# Mutating a minibinder against an MBL fold metallo-hydrolase

Target, an MBL fold metallo-hydrolase from Actinomycetes (possibly one domain): MLNEVADGVWVRQSGWVWSNTTVIRADHGLVVVDPGIEGAELDALADDLDRLGEPVVAGFCTHPHWDHLLWHPRFGDVPRYATAACAQVAGEVRERAQAMAAETAEDVPLDLVALLTPLPCGGGAPPGGGVAH

Starting binder, 63 residues: LNYSAEFLRDDPDEGVEVYVVSDENGKVVFTAVIREKDGRYQNQAFAGRASDEEIERALREMQ

In silico complex, binder last:
Amino acid sequence: MLNEVADGVWVRQSGWVWSNTTVIRADHGLVVVDPGIEGAELDALADDLDRLGEPVVAGFCTHPHWDHLLWHPRFGDVPRYATAACAQVAGEVRERAQAMAAETAEDVPLDLVALLTPLPCGGGAPPGGGVAH
Amino acid sequence: LNYSAEFLRDDPDEGVEVYVVSDENGKVVFTAVIREKDGRYQNQAFAGRASDEEIERALREMQ
């Protein structure tokens, strides 16, 4: 369940520090950060987003673990972004992430797993290549 | 809308990354704080640009 922690900021905490979903009201609608959700919790998050009454305009993934690579049609047909490094790893592990999602998140279309758009880096981006890519 | 990222901290010895995401007008939307240790990832996002105190508190909670 999403809990408002500040004006226009909601967090779903699992009671474990390994997974938080954060929803933020931005200028044109809601931004969803790390909807990392197990099993049927995708529908619960969608219900919560529907209750907020504003459209989701973008998603963000902060790290490429399979449960953070999920999306659901009910969240909206919008871009999902990550850093270039994260998006590259997500692409490399996509088939494995799809397999893991199929075992635990049965209501998620596997064609939505790990489809991330790399964030362009303004003047402060790390250089490409190596670990920094 | 297009977004961009700027790294505030990248500490591979601690497995820590901190970055902000801005919209195309340069307005900071959120700060991401991520820690990886022993294959486990922990994350927290803050609306806007998080203060140094908020970042340090988040990292302390992530152990």

The target's site combines a largely nonpolar strand surface, including Thr22, Ile24, Val33 and Phe60, with loops bearing Thr62, His63, Tyr81, Thr83 and Leu119. The binder meets it with four strands and nearby loops.

Every structure and binding effect here is computed, not measured. Each round mutates the best binder so far, called the parent.

## Round 1: Tyr3 to Gln, Ala47 to Ile

What follows from changing the opening loop and fourth strand together? The variant ranks far worse, and the parent stays. Tyr3 originally lies against the target's Ala58, Phe60 and Tyr81, and Ala47 against its Ile24. The variant has no reliable placement, so lost aromatic packing and crowding by isoleucine are only possible causes.

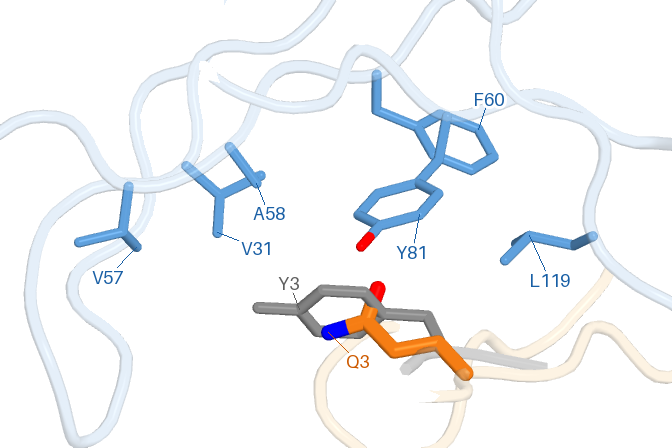
Tyr3 to Gln near the target's Ala58, Phe60 and Tyr81, with the old side chain gray, the new orange and target residues blue. Each close-up shows one of several predicted models, with close polar atoms joined by dashes; the text follows the consensus of the predictions, so the two can differ.

## Round 2: Ile34 to Val, Asn43 to Ser

How do shorter side chains fare on the third and fourth strands? They make a better predicted binder, which becomes the parent. Asn43's hydrogen bonds to the target's Asp34 and Asn20 backbone give way to Ser43's with its Thr62 and His63. Val34 only grazes the target's Thr62, where isoleucine packed, perhaps leaving room for the serine hydroxyl.

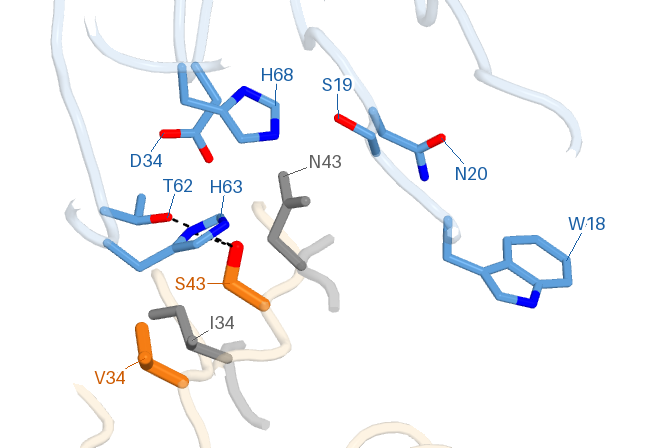
Asn43 to Ser and Ile34 to Val near the target's Asp34, Thr62 and His63.

## Round 3: Val21 to Phe, Phe30 to Met

What if the second strand gains a ring and the third loses one? Predicted binding is weaker, so the parent remains. Phe21 keeps the target's Phe60 and adds its Leu119, while Met30 retains its Ile24, Val33 and Phe60. Elsewhere, the binder's Leu1 leaves the target's Val57, and Ala5 loses a backbone hydrogen bond to the target's Gly122, suggesting a disturbed fit.

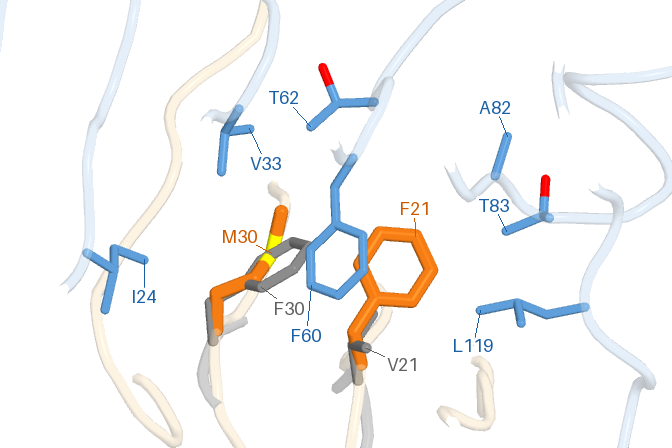
Phe30 to Met and Val21 to Phe near the target's Ile24, Val33, Phe60 and Leu119.

## Round 4: Leu1 to Pro, Ala32 to Val

What do proline at the tip and valine in the third strand do? The pair ranks worse and is dropped. Pro1 keeps the backbone hydrogen bond to the target's Tyr81 but gives up leucine's contact with its His28 and Val57, a possible cost. Val32 meets the target's Thr62, as alanine does.

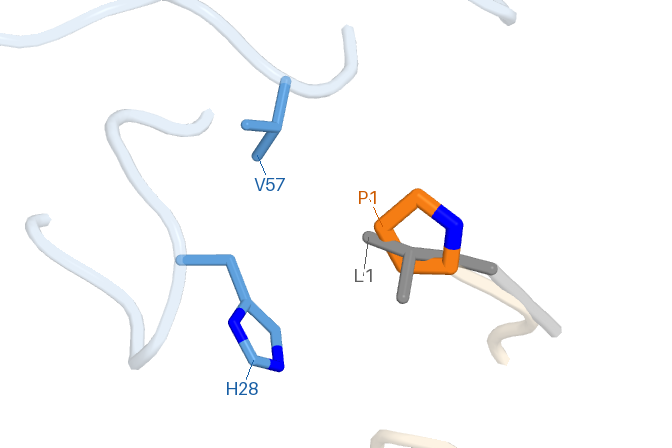
Leu1 to Pro near the target's His28 and Val57.

## Round 5: Ala5 to Val, Glu17 to Gln, Ala45 to Val, Ala47 to Pro

How does the binder take changes across three strands? It is predicted to bind more tightly, and all four mutations carry forward. Val5 keeps the target's Leu119 and backbone hydrogen bonds to its Pro120 and Gly122, and gains its Cys121, which the binder's Phe7 releases. Val45, like alanine, sits on the target's Thr22 and Val33.

Pro47 keeps the target's Val9 but leaves its Ile24, and position 17 has no lasting contact either way. Fuller nonpolar packing by the valines may help, though no mutation is isolated.

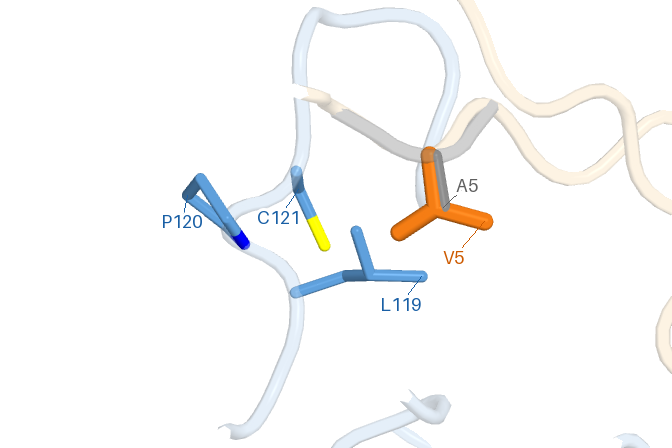
Ala5 to Val near the target's Leu119, Pro120 and Cys121.

## Round 6: Tyr3 to Phe, Phe7 to Ile, Tyr19 to Phe, Val34 to Ile

What comes of four conservative swaps? A poorer predicted binder results, and the parent stands. Phe3 keeps tyrosine's partners and Phe19 adds the target's Thr62, but Ile7 only brushes its Thr83, where the ring rested. Ile34 presses on the target's Thr62 again while Ser43 loses its hydrogen bonds, consistent with crowding.

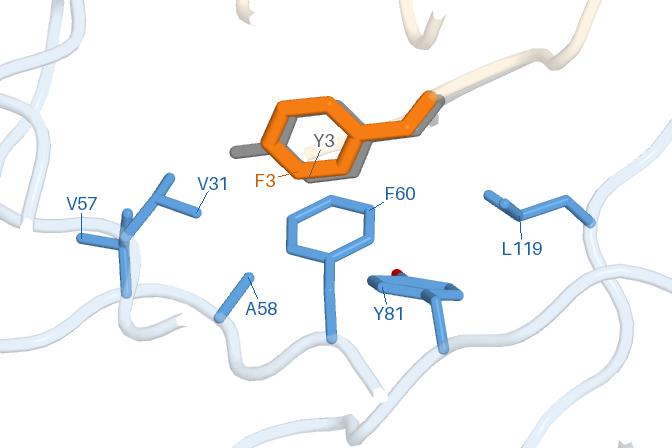
Tyr3 to Phe near the target's Ala58, Phe60 and Tyr81.

## Round 7: Tyr3 to Arg, Phe7 to Leu, Tyr19 to Gln, Lys27 to Leu

What happens when three aromatics and a loop lysine are replaced? The design ranks far worse and is discarded. It binds in a different modelled pose, with Arg3 at the target's Pro79, away from Phe60. Leu7 and Gln19 abandon the target's Thr83 for its Leu119 to Gly122 loop, and Leu27 trades the salt bridge with its Asp27 for contact with its His28. The original residues probably help set the orientation.

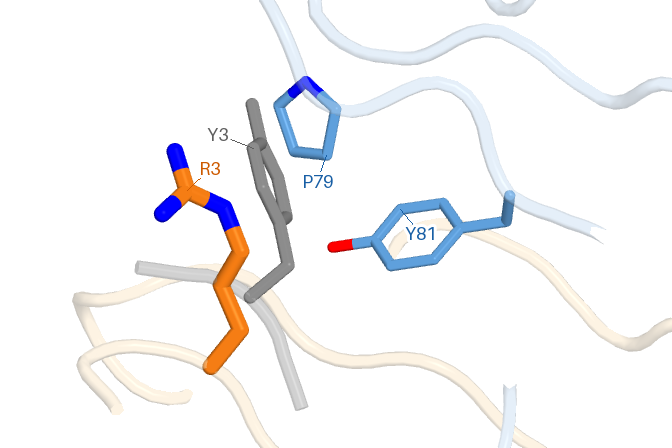
Tyr3 to Arg near the target's Pro79 and Tyr81, with the old binder laid onto the new pose.

## Round 8: Ser4 to Pro, Val5 to Glu

How does the first strand respond to proline and an acid? Binding is predicted to weaken, leaving the parent in place. Pro4 loses serine's light contact with the target's Leu119 to Gly122 loop. Glu5 still meets the target's Leu119 but loses its Cys121 and the backbone hydrogen bonds. Proline lacks a backbone NH and glutamate brings charge to a nonpolar spot, so either could upset this pairing.

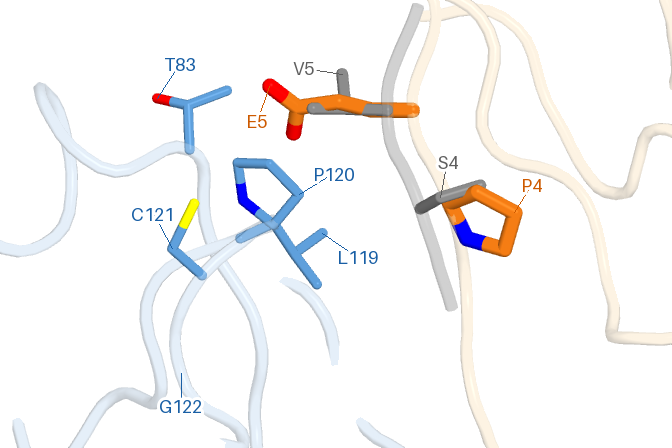
Val5 to Glu and Ser4 to Pro near the target's Leu119 to Gly122.

## Round 9: Tyr19 to Ile, Lys27 to Asn, Val29 to Leu, Ala at position 45 in place of Val

Where does this mix of strand and loop mutations lead? To a far poorer predicted binder, which is not kept. Asn27 cannot form the salt bridge to the target's Asp27, Ala45 loses its Val33, and Leu29 only skims its Val31. Ile19 keeps the target's Thr83 and gains its Phe60, which the binder's Tyr3 loses. These losses may add up.

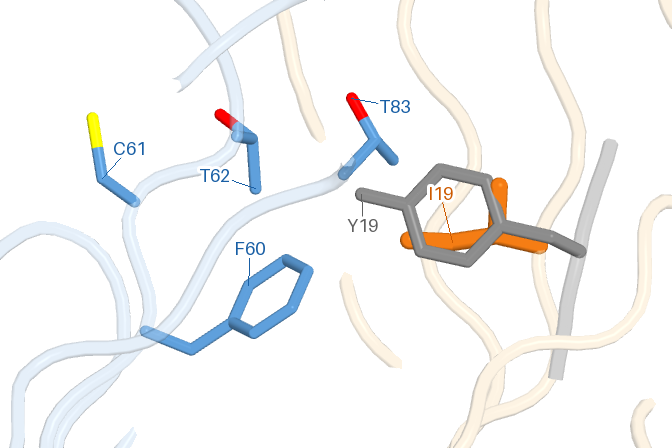
Tyr19 to Ile near the target's Phe60 and Thr83.

## Round 10: Val5 to Thr, Ala32 to Met

What do a hydroxyl in the first strand and a longer side chain in the third bring? The variant ranks far worse, so the parent continues. Thr5 preserves the backbone pairing but loses the target's Cys121. Met32 leans on the target's Thr62, which alanine hardly reaches, and may push the fourth strand away: Ser43 loses its hydrogen bonds and Val45 leaves the target's Val33.

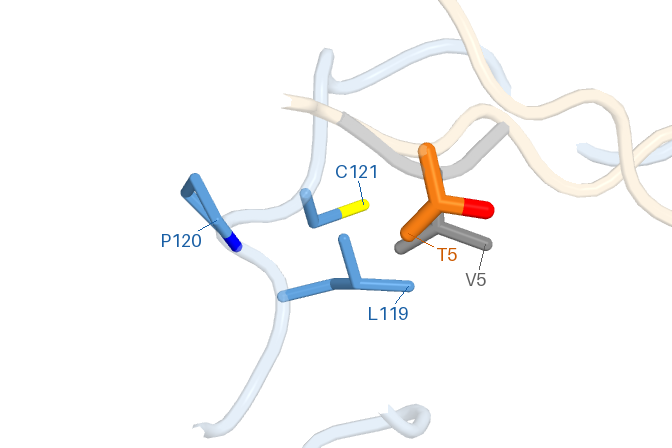
Val5 to Thr near the target's Leu119, Pro120 and Cys121.

## Round 11: Tyr3 to Asp, Val5 to Leu

How does the binder fare with these changes near its start? It is predicted to bind far more weakly and is set aside. The pose shifts, and Asp3 exchanges the target's Ala58, Phe60 and Tyr81 for its Leu119. Leu5 keeps the backbone pairing but swaps the target's Cys121 for its Thr83. A small charged group seems ill suited to the tyrosine's nonpolar surroundings.

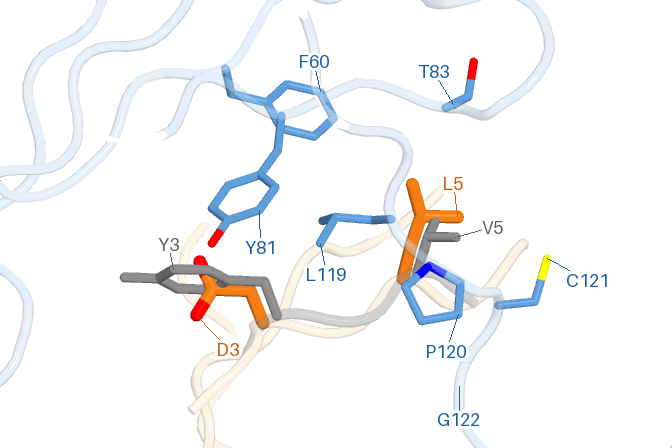
Val5 to Leu and Tyr3 to Asp near the target's Phe60, Tyr81 and Leu119.

## Round 12: Leu1 to Val, Ala32 to Ser, Val34 to Arg, Ser43 to His

What does a smaller tip do alongside polar strand substitutions? The combination ranks worse and goes no further. Val1 trades the target's Val57 and Tyr81 for its His28, and Ser32 changes little. Arg34 hydrogen-bonds to the target's Thr62 backbone, but His43 forfeits serine's hydrogen bonds and Val45 loses the target's Val33. This corner may lack room for larger residues.

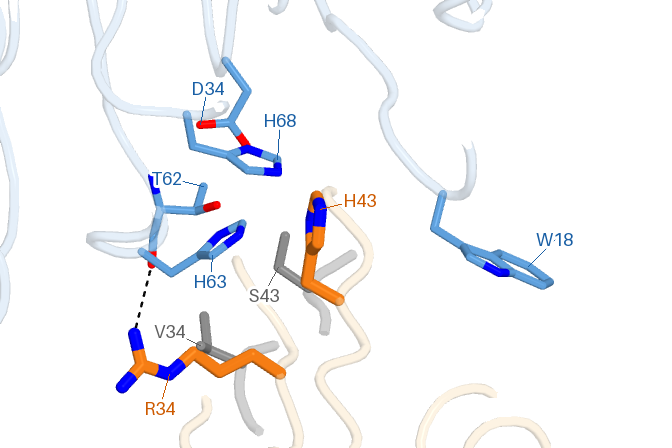
Ser43 to His and Val34 to Arg near the target's Thr62 and His63.

## Round 13: Leu1 to Lys, Val45 to Asp

What is the effect of charges at the tip and in the fourth strand? The result is a far poorer predicted binder, and the parent holds. No dependable pose emerges, so new contacts are unknown. Val45 normally covers the target's Thr22 and Val33, where burying a carboxylate is likely costly, though Lys1 may contribute.

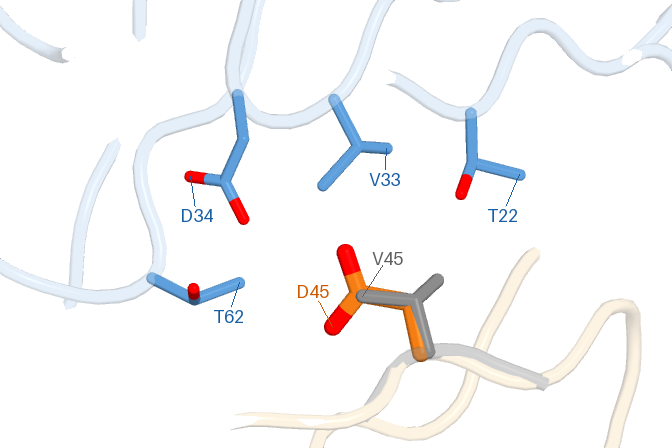
Val45 to Asp near the target's Thr22 and Val33, with the variant laid onto the earlier design's pose.

## Round 14: Leu1 to Trp, Val29 to Leu

How do larger nonpolar residues at the tip and in the third strand perform? They rank worse and are not retained. Trp1 rests on the target's His28, losing its Val57 and the hydrogen bond to its Tyr81. Leu29 replaces valine's packing against the target's Val31 with scattered glancing contacts, suggesting that the extra bulk fits poorly.

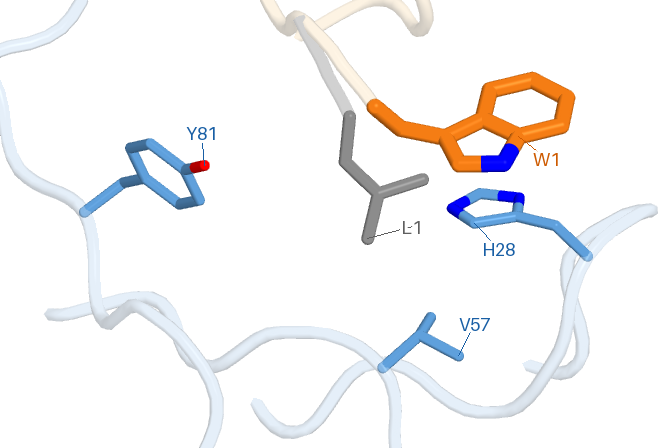
Leu1 to Trp near the target's His28, Val57 and Tyr81.

## Round 15: Tyr19 to Phe, Phe30 to Met

What follows from altering aromatics in the middle strands? The design is predicted to bind more weakly, and the parent is unchanged. Phe19 still meets the target's Thr83, but Met30 loses its Ile24, and Ser43's hydrogen bond to its His63 disappears. As in round 3, flexible methionine may fill this surface less well than a ring, though it is never tested alone.

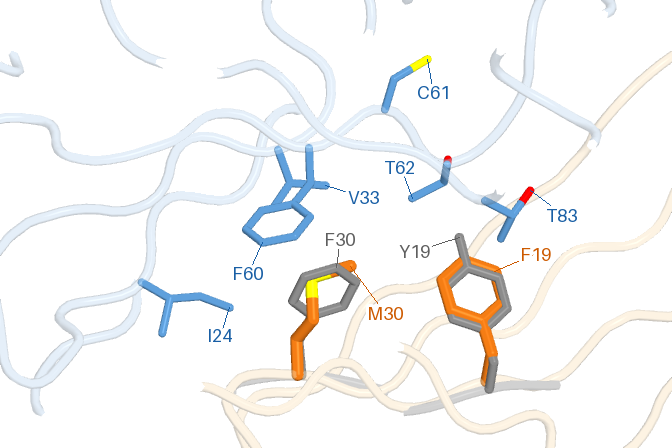
Phe30 to Met and Tyr19 to Phe near the target's Ile24, Phe60 and Thr83.

## Round 16: Leu1 to Ser, Asp23 to Gly

What do two smaller loop residues do? The variant ranks better and becomes the parent. Ser1 settles against the target's Tyr81 and Pro120, giving up its Val57 and the backbone hydrogen bond. Gly23 makes no lasting contact but removes a negative charge near the target's Asp27, plausibly easing repulsion. Ser43 now touches the target's His63 without a hydrogen bond, so that bond appears dispensable.

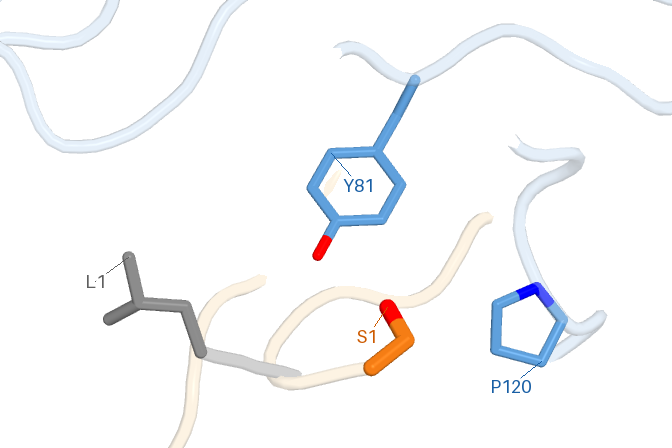
Leu1 to Ser near the target's Tyr81 and Pro120, with the old binder laid onto the new pose.

## The resulting design

The best design combines rounds 2, 5 and 16. It ranks far better than the start, and its predicted interface is confident.

Final binder: SNYSVEFLRDDPDEGVQVYVVSGENGKVVFTAVVREKDGRYQSQVFPGRASDEEIERALREMQ

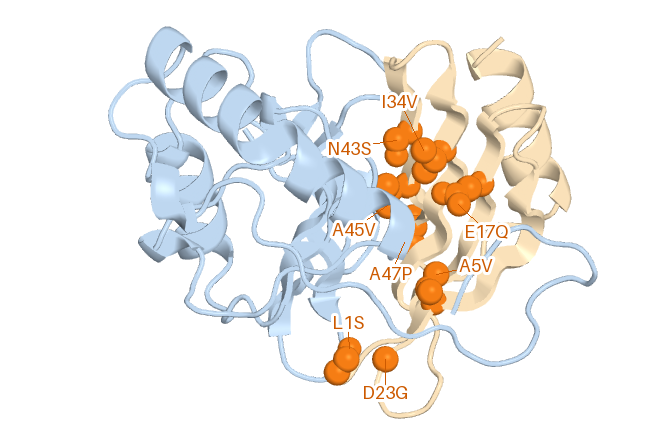
The whole final complex, target pale blue and binder pale orange, with side chains that differ from the start as orange spheres.

## What this target wants

Mutations always come in groups here, so individual preferences are inferences. The predictions favor aromatic Tyr3 against the target's Ala58, Phe60 and Tyr81, Phe30 over its Ile24, Val33 and Phe60, and Phe7 and Tyr19 beside its Thr83. Compact, nonpolar valine suits position 5, where the backbone pairs with the target's Pro120 and Gly122, and position 45, over its Thr22 and Val33.

Near the target's Thr62 and His63, they favor small binder residues: Ala32, Val34 and hydrogen-bonding Ser43. Near its Asp27, they favor the binder's positive Lys27 and no acid at position 23. They disfavor charge at binder positions 3, 5 and 45, proline at position 4, and added bulk around the target's Thr62.